# Edits to an antibody Fv modelled against 7,8-dihydroneopterin aldolase

Target, 7,8-dihydroneopterin aldolase from a Chloroflexota bacterium: MNHSSDRIILNEMNFFAYHGVYPDEKKNGQNFIVDLELYTDLSTAGKSDNLKHTIDYSNVYEIIKQIMETSSKNLLESLCEEISKTLLESFKISSVRIKIKKPDIKLSGDEIGYAAIEIFRTKI

Starting Fv, numbered sequentially along each chain: VH: EVQLVESGGGLVQPGGSLRLSCAASGLTLRYYIMSWVRQAPGKGLEWVSVFEFSGKTNNADSVKGRFTISRDNSKNTLYLQMNSLRAEDTAVYYCARVGFGGEMDVWGQGTTVTVSS VL: DIQMTQSPSSLSASVGDRVTITCRASQSINSYLNWYQQKPGKAPKLLIYADTSLQSGVPSRFSGSGSGTDFTLTISSLQPEDFAIYYCQESDLNGGTLTFGPGTKVDIK

This is the structural model for those sequences.
């Protein structure tokens, strides 16, 4: 049976970082919230109960943390692309869905709930 | 495409110093574990040094105290500073990307270091 | 202090043969074992990682097995391009060290 919808989920990862196009974003920083789905077959690990047969999501978190906290991007789109590329190269996964939110964003001086970018990428 | 290109090899006298470079393209080095591996003429592979994801480094006992691995994020380049070189350090030196299971899935072409009078 | 050995040190085989190379650690490893192929004048190429997982782009005739101290690389039907030196490599999950075996040379019979 095809298990193409199996995935590992890391949601609500919070980072304080300095991404954005505006000088105050680059100087002051803000919170970013990352949601992530890694698509991979989980059946082997489920049968074997062996960590070697799955992806250690602690390692996934560390990669996200490094990218979020040690880079400075103008656009969330660029950040999503870099994260997805790195994850697809680092782990045996078929595809990744990533969403990055700015929960403290103001538009025209007004607060809104959040602005976000979400992408889906498949290993070529 | 992901590429690692080593440079800085050459002929050096015993006791001398040399700095090897590994320039990366198609990947951002600070997101990955990186390592140096060497191979003496006609011999097998020998691990030399690792730059771990946390920024922590570790060297093989054979080079500890003499070699230092480092990274320049602005240049996307890994370095191996080799001091107090000995004849047994003569080898082709490779840099490699290291996965979380220790597997080296991307290798450079290597650079040759010859330590001779 | 883990020592790695490989057996045999060299072998001669014909195209189509089944080839088995063993790797033994001096003590049980709680880490991953990886396999590489190296041709003359070339960098090593990853074949097998995490004991048994086939690297992307590697032909399915290559397989890895084993655990603990004893690991095996198998080539089910040897091809002309498979004549090379094969290395196993132990990786310590927590120690930050990497150890290669001494290599096994596979030659044309």
């Amino acid at each position: 049976m095809n298990h193409s919808s199996d995935r590992i989920i890391l949601n609500e990862m919070n980072f304080f970082a300095y991404h954005g196009v505006y000088p105050d974003e680059k100087k002051n920083g803000q919170n970013f919230i990352v949601d992530l789905e890694l698509y991979t077959d989980l059946s082997t690990a489920g049968k074997s109960d062996n960590l070697k047969h799955t992806i250690d999501y602690s390692n996934v978190y560390e990669i996200i943390k490094q990218i979020m906290e040690t880079s400075s991007k103008n656009l969330l789109e660029s950040l999503c692309e870099e994260i997805s590329k790195t994850l697809l190269e680092s782990f045996k996964i078929s595809s990744v869905r990533i969403k990055i939110k700015k929960p403290d964003i103001k538009l025209s001086g007004d607060e809104i709930g959040y602005a976000a970018i979400e992408i889906f990428r498949t290993k070529i | 495409e992901v590429q690692l290109v080593e440079s800085g090899g050459g002929l050096v006298q015993p006791g001398g110093s040399l700095r090897l470079s590994c320039a990366a393209s198609g990947l951002t080095l600070r997101y990955y574990i990186m390592s140096w591996v060497r191979q003496a003429p006609g011999k097998g592979l020998e691990w030399v040094s690792v730059f771990e994801f946390s920024g922590k480094t570790n060297n093989a006992d054979s080079v500890k105290g003499r070699f230092t691995i480092s990274r320049d994020n602005s240049k996307n380049t890994l370095y191996l500073q080799m001091n107090s070189l000995r004849a047994e350090d003569t080898a082709v030196y490779y840099c490699a990307r290291v996965g979380f299971g220790g597997e080296m899935d991307v290798w450079g072409q290597g650079t040759t270091v010859t330590v001779s009078s | 202090d883990i020592q790695m050995t490989q057996s045999p040190s060299s072998l001669s085989a014909s195209v189509g043969d089944r080839v088995t190379i063993t790797c033994r650690a001096s003590q049980s490893i709680n880490s991953y074992l990886n396999w590489y192929q190296q041709k003359p004048g070339k960098a090593p190429k990853l074949l097998i990682y995490a004991d048994t997982s086939l690297q992307s782009g590697v032909p399915s005739r290559f397989s890895g097995s084993g655990s603990g101290t004893d690991f095996t690389l198998t080539i089910s039907s040897l091809q002309p391009e498979d004549f090379a030196i094969y290395y196993c490599q132990e990786s310590d999950l927590n120690g930050g060290t990497l150890t290669f075996g001494p290599g096994t040379k596979v030659d044309i019979k």

All structures and binding outcomes were computed by a structure prediction model, and none was measured experimentally.

## Variant 1

The heavy-chain Gly26→Leu + heavy-chain Phe53→Trp + light-chain Tyr32→Asn variant was predicted to bind far worse than the starting design, which remained the running best. Gly26 (CDR-H1) had made a backbone hydrogen bond to target Lys85, Phe53 (CDR-H2) had rested on target Glu62, Ile63 and Gln66, and Tyr32 (CDR-L1) had lain against target Lys52. No reliable complex emerged, leaving the cause unresolved.

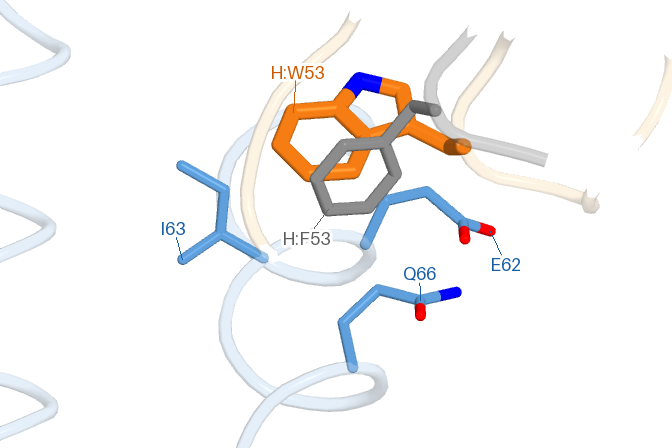
Heavy-chain Phe53→Trp beside target Glu62, Ile63 and Gln66, with the old side chain gray, the new one orange and target residues blue. Only one of the repeated predictions is pictured each time, with dashes for its possible hydrogen bonds; the text counts only contacts that most of the models share.

## Variant 2

With heavy-chain Tyr31→Phe + heavy-chain Phe100→Leu, the Fv was predicted to underperform the running best by far. Tyr31 (CDR-H1) had covered target Gln66, Ile67 and Glu82, hydrogen bonding to the last. Phe100 (CDR-H3) had nestled against target Asn59, Ile63 and Phe91. Losing the hydroxyl or the latter ring may have mattered, but the new pose was too uncertain to tell.

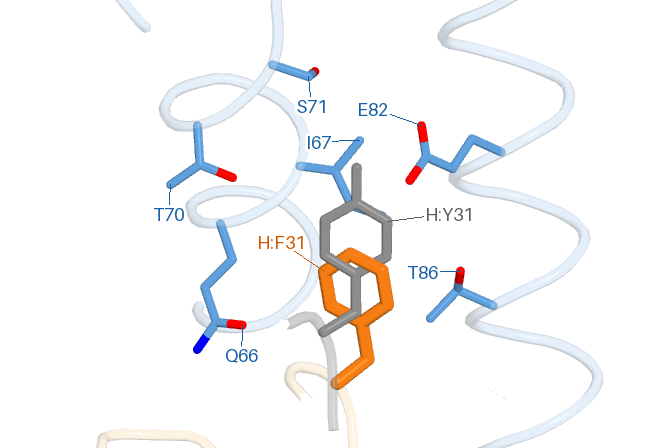
Heavy-chain Tyr31→Phe near target Gln66, Ile67 and Glu82.

## Variant 3

Heavy-chain Arg30→Ile + heavy-chain Tyr31→Phe + heavy-chain Asp105→Asn amounted to a large upgrade in predicted binding and became the running best. Ile30 (CDR-H1) gave up arginine's hydrogen bonds to target Thr70 but still touched it, and its backbone bonded to target Gln66, while that of heavy-chain Phe53 ceased to. Phe31 kept the packing without the hydrogen bond to target Glu82.

Asn105 (CDR-H3) bonded to the backbone of target Glu89, where aspartate had made no stable contact. An amide can donate a hydrogen bond and avoids repelling a nearby glutamate, which plausibly helped, although no edit was isolated. Heavy-chain Tyr32 also gained a hydrogen bond to target Thr86.

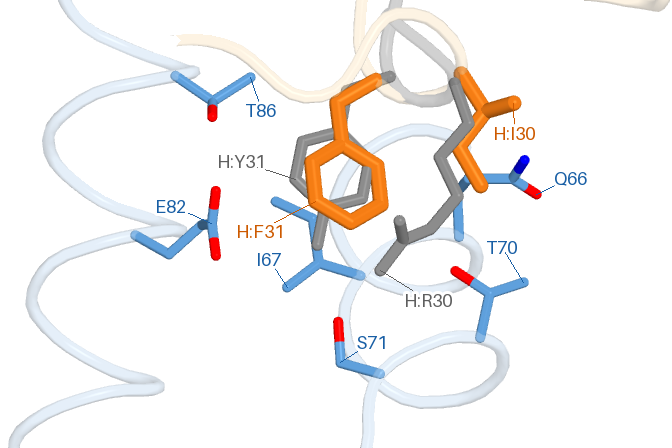
Heavy-chain Tyr31→Phe + Arg30→Ile near target Gln66, Ile67, Thr70 and Glu82.

## Variant 4

The heavy-chain Glu52→Ile + heavy-chain Phe53→Leu variant was a far worse predicted binder than the running best and could not be placed with confidence. In CDR-H2, Glu52 had lacked a lasting target contact, whereas Phe53 had spanned target Glu62, Ile63 and Gln66. Leucine may have covered that helical surface less well, though Glu52 could have mattered indirectly.

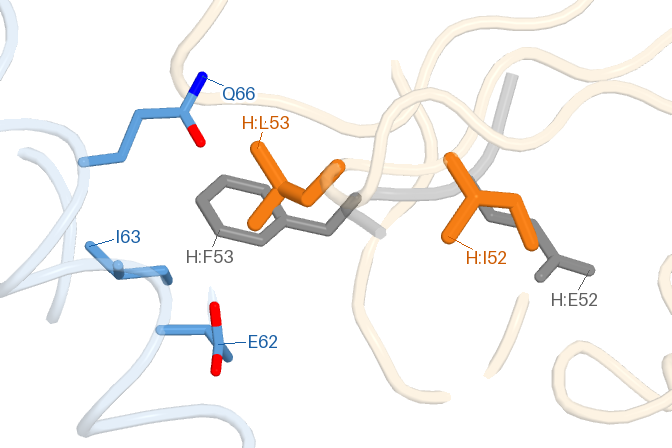
Heavy-chain Phe53→Leu + Glu52→Ile near target Glu62, Ile63 and Gln66.

## Variant 5

With heavy-chain Phe100→Asn + light-chain Asn30→Gln, the Fv fell well short of the running best in predicted binding and had no dependable pose. Phe100 had contacted target Asn59, Ile63, Ser90 and Phe91, with a backbone-to-backbone hydrogen bond to Ser90. Asn30 (CDR-L1) had only grazed target Asn50 and Lys52. Since leucine at position 100 had also accompanied a loss, this partly hydrophobic patch may have needed a ring.

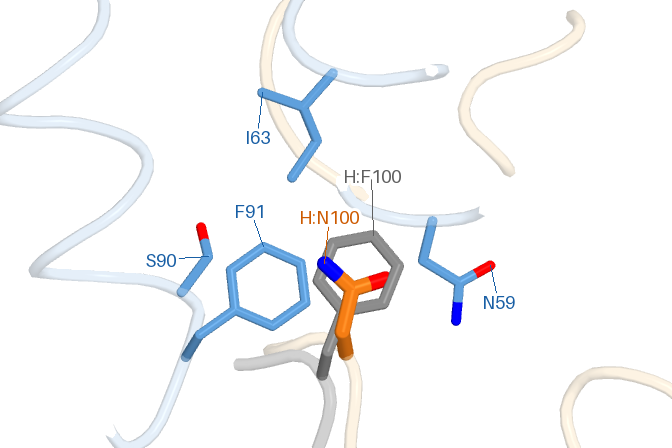
Heavy-chain Phe100→Asn near target Asn59, Ile63, Ser90 and Phe91.

## Variant 6

Heavy-chain Tyr32→Pro + light-chain Ser31→Asn was a large downgrade in predicted binding, with no trustworthy complex. Tyr32 (CDR-H1) had leaned on target Thr86 and hydrogen bonded to it and to Glu89, while the backbone of Ser31 (CDR-L1) had bonded to target Lys52. Proline lacks both the aromatic ring and the hydroxyl, and may also have distorted the loop.

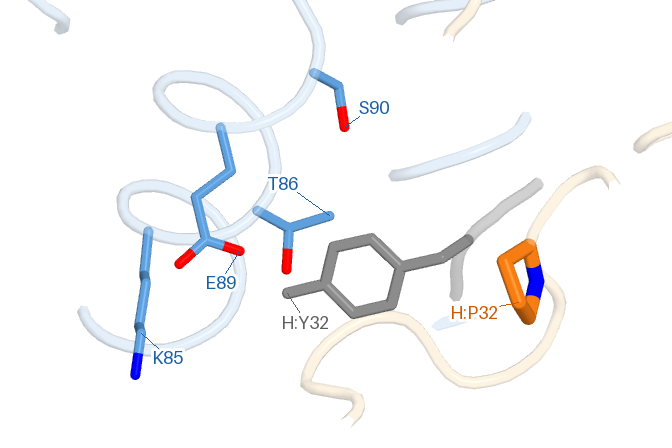
Heavy-chain Tyr32→Pro near target Thr86 and Glu89.

## Variant 7

The heavy-chain Tyr32→Gly + light-chain Leu93→Phe variant was expected to bind far worse than the running best, and its placement was unresolved. Leu93 (CDR-L3) had merely brushed target Lys52. Glycine removed the side chain that had engaged target Thr86 and Glu89, making it the likelier cause.

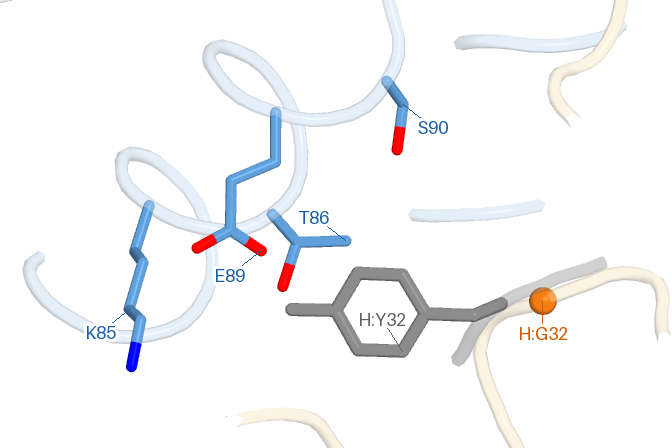
Heavy-chain Tyr32→Gly near target Thr86 and Glu89.

## Variant 8

With heavy-chain Gly99→Ala + light-chain Tyr49→Ile, the Fv was predicted to outperform the running best and replaced it. In CDR-H3, alanine turned a marginal contact with target Ser90 into packing, perhaps by filling a small gap with its methyl. At framework position 49, isoleucine lost tyrosine's packing on target Lys92 and hydrogen bond to target Lys123. Target Lys52 traded its bonds with light-chain Ser31 and Asp51 for a salt bridge to light-chain Asp92. Neither edit could be credited alone.

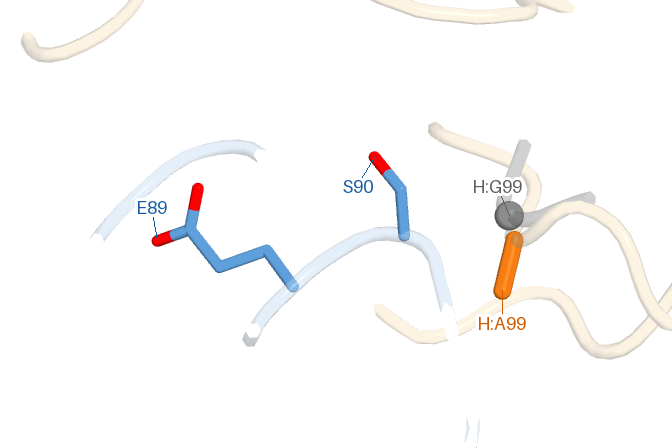
Heavy-chain Gly99→Ala near target Glu89 and Ser90.

## Variant 9

Heavy-chain Ile30→Ser + heavy-chain Phe31→Lys + heavy-chain Ala99→Gln represented a steep downgrade in predicted binding and gave no reliable pose. Ile30 had by then only skimmed target Gln66 and Thr70. Lysine may have replaced Phe31 poorly over target Gln66, Ile67 and Glu82, despite the charge of Glu82, and glutamine may have crowded target Ser90, where alanine had fitted.

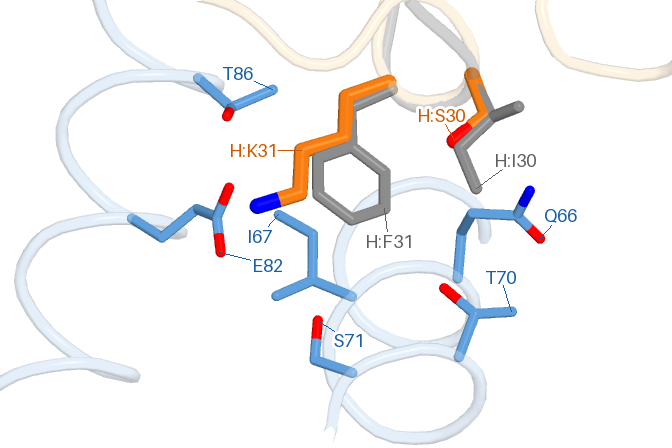
Heavy-chain Phe31→Lys + Ile30→Ser, laid onto the earlier design's pose, near target Gln66, Ile67, Thr70 and Glu82.

## Variant 10

The heavy-chain Phe31→Tyr + light-chain Asn94→Asp variant was a better predicted binder than the running best and was carried forward. Tyr31 packed on target Gln66, Ile67 and Glu82 as phenylalanine had, without recovering its original hydrogen bond. Asp94 (CDR-L3) formed a salt bridge with target Lys52, where asparagine had made no steady contact. This charge pairing was the more evident explanation, though it was not tested alone.

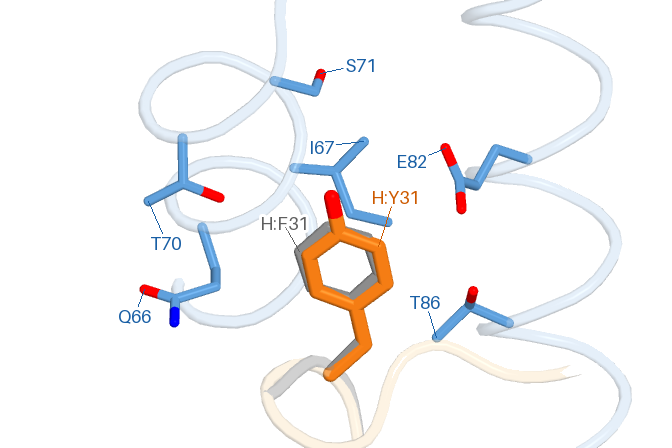
Heavy-chain Phe31→Tyr near target Gln66, Ile67 and Glu82.

## Variant 11

With light-chain Ser31→Ile + light-chain Tyr32→Pro, the Fv was predicted to perform much like the running best, which was retained. Ile31 lay against target Lys52 as serine had, and Pro32 lost only tyrosine's faint contact with that lysine. The backbone of heavy-chain Ile30 regained its bond to target Gln66. These CDR-L1 side chains apparently contributed little that was specific.

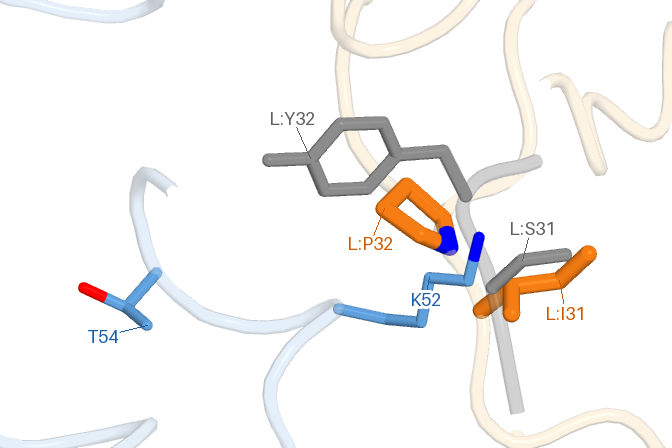
Light-chain Ser31→Ile + Tyr32→Pro near target Lys52 and Thr54.

## Variant 12

Heavy-chain Ile30→Ser + light-chain Tyr32→Glu + light-chain Ser53→Tyr was roughly neutral for predicted binding and was not kept. Ser30 still grazed target Gln66 but no longer Thr70. Glu32 lost the light touch on target Lys52 and formed no salt bridge, so opposite charge alone was insufficient. Tyr53 (CDR-L2) replaced a hydrogen bond to target Lys92 with packing, joined by light-chain Ile49, possibly an even exchange.

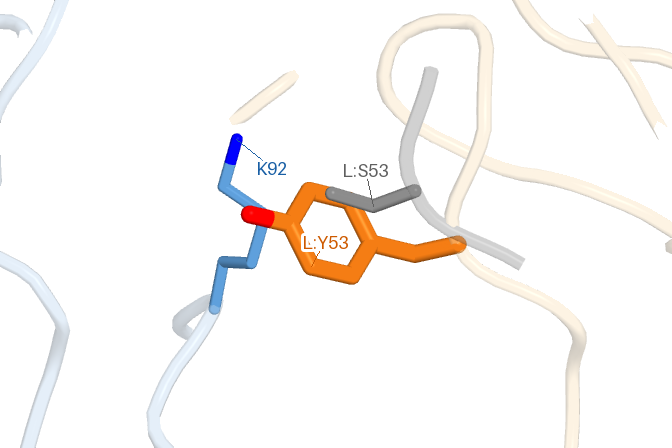
Light-chain Ser53→Tyr near target Lys92.

## Variant 13

Heavy-chain Tyr32→Phe + light-chain Asp94→Tyr was a large downgrade in predicted binding. Phe32 packed on target Thr86 and Glu89 but, lacking the hydroxyl, no longer hydrogen bonded to them. Tyr94 exchanged the salt bridge with target Lys52 for a hydrogen bond to target Asp56. Either loss could have been responsible, although every replacement of heavy-chain Tyr32 had now accompanied a large decline.

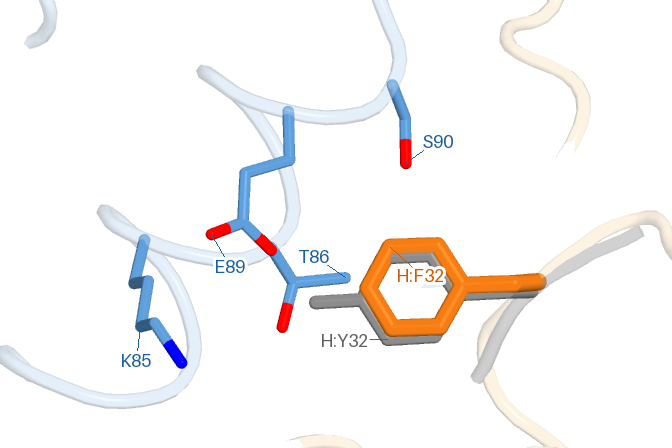
Heavy-chain Tyr32→Phe near target Thr86 and Glu89.

## Variant 14

With heavy-chain Tyr31→Phe + heavy-chain Asn105→Leu, the Fv was predicted to trail the running best by far, and its pose was uncertain. Phenylalanine had previously preserved the packing on target Gln66, Ile67 and Glu82. Suspicion therefore fell on leucine, whose side chain could not reproduce asparagine's hydrogen bond to the backbone of target Glu89.

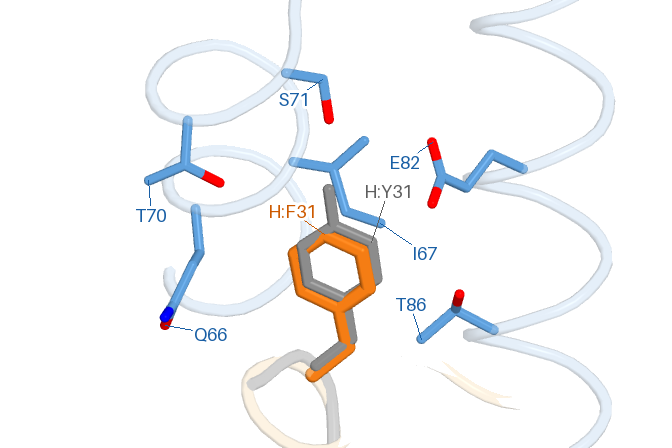
Heavy-chain Tyr31→Phe near target Gln66, Ile67 and Glu82.

## Variant 15

Heavy-chain Gly26→Glu + heavy-chain Tyr31→His was a downgrade in predicted binding and was not adopted. Glu26 lost glycine's backbone hydrogen bond to target Lys85 and scarcely reached it, despite the opposite charge. His31 hydrogen bonded to target Gln66 and Glu82 and packed on Gln66 and Ile67, but no longer on Glu82. The new polar contacts apparently did not offset the smaller ring, the loss of glycine, or both.

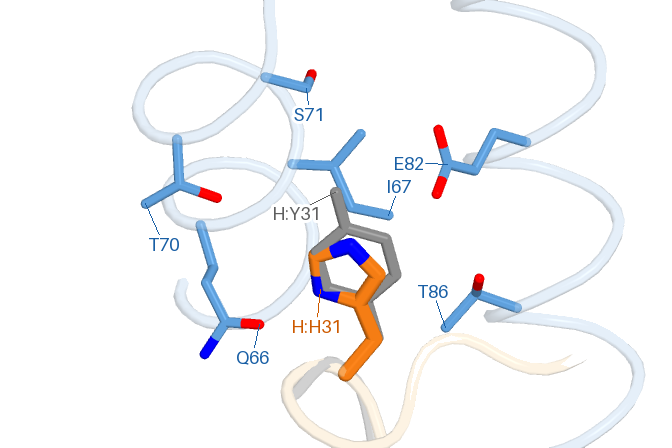
Heavy-chain Tyr31→His near target Gln66, Ile67 and Glu82.

## Final design and target preferences

Variant 10 was the overall best, with a confidently modelled interface and far better predicted binding than the start. It carried heavy-chain Arg30→Ile + Gly99→Ala + Asp105→Asn and light-chain Tyr49→Ile + Asn94→Asp, with heavy-chain Tyr31 restored.

Final sequence: VH: EVQLVESGGGLVQPGGSLRLSCAASGLTLIYYIMSWVRQAPGKGLEWVSVFEFSGKTNNADSVKGRFTISRDNSKNTLYLQMNSLRAEDTAVYYCARVAFGGEMNVWGQGTTVTVSS VL: DIQMTQSPSSLSASVGDRVTITCRASQSINSYLNWYQQKPGKAPKLLIIADTSLQSGVPSRFSGSGSGTDFTLTISSLQPEDFAIYYCQESDLDGGTLTFGPGTKVDIK

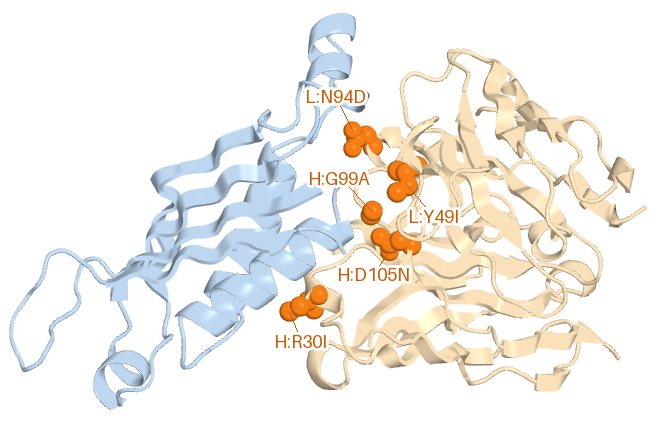
The final complex, with the target pale blue, the binder pale orange and side chains that differ from the start as orange spheres.

Because edits always came in groups, preferences at single positions remained inferences. The predictions favored heavy-chain aromatic rings over the target's largely helical face: tyrosine or phenylalanine at 31 against Gln66, Ile67 and Glu82, Phe53 against Glu62, Ile63 and Gln66, and Phe100 against Asn59, Ile63, Ser90 and Phe91. Around target Lys85 to Ser90, they favored heavy-chain Tyr32 with its hydroxyl, a neutral hydrogen-bond donor at 105, a small alanine at 99 and glycine at 26.

In the light chain, the predictions favored aspartates at 92 and 94, paired with target Lys52. Light-chain positions 31, 32 and 53 and heavy-chain position 30 appeared tolerant. The edits to avoid were those that shrank or removed the heavy-chain rings, enlarged heavy-chain Gly26 or Ala99, or stripped the polar groups from heavy-chain Tyr32, heavy-chain Asn105 or light-chain Asp94.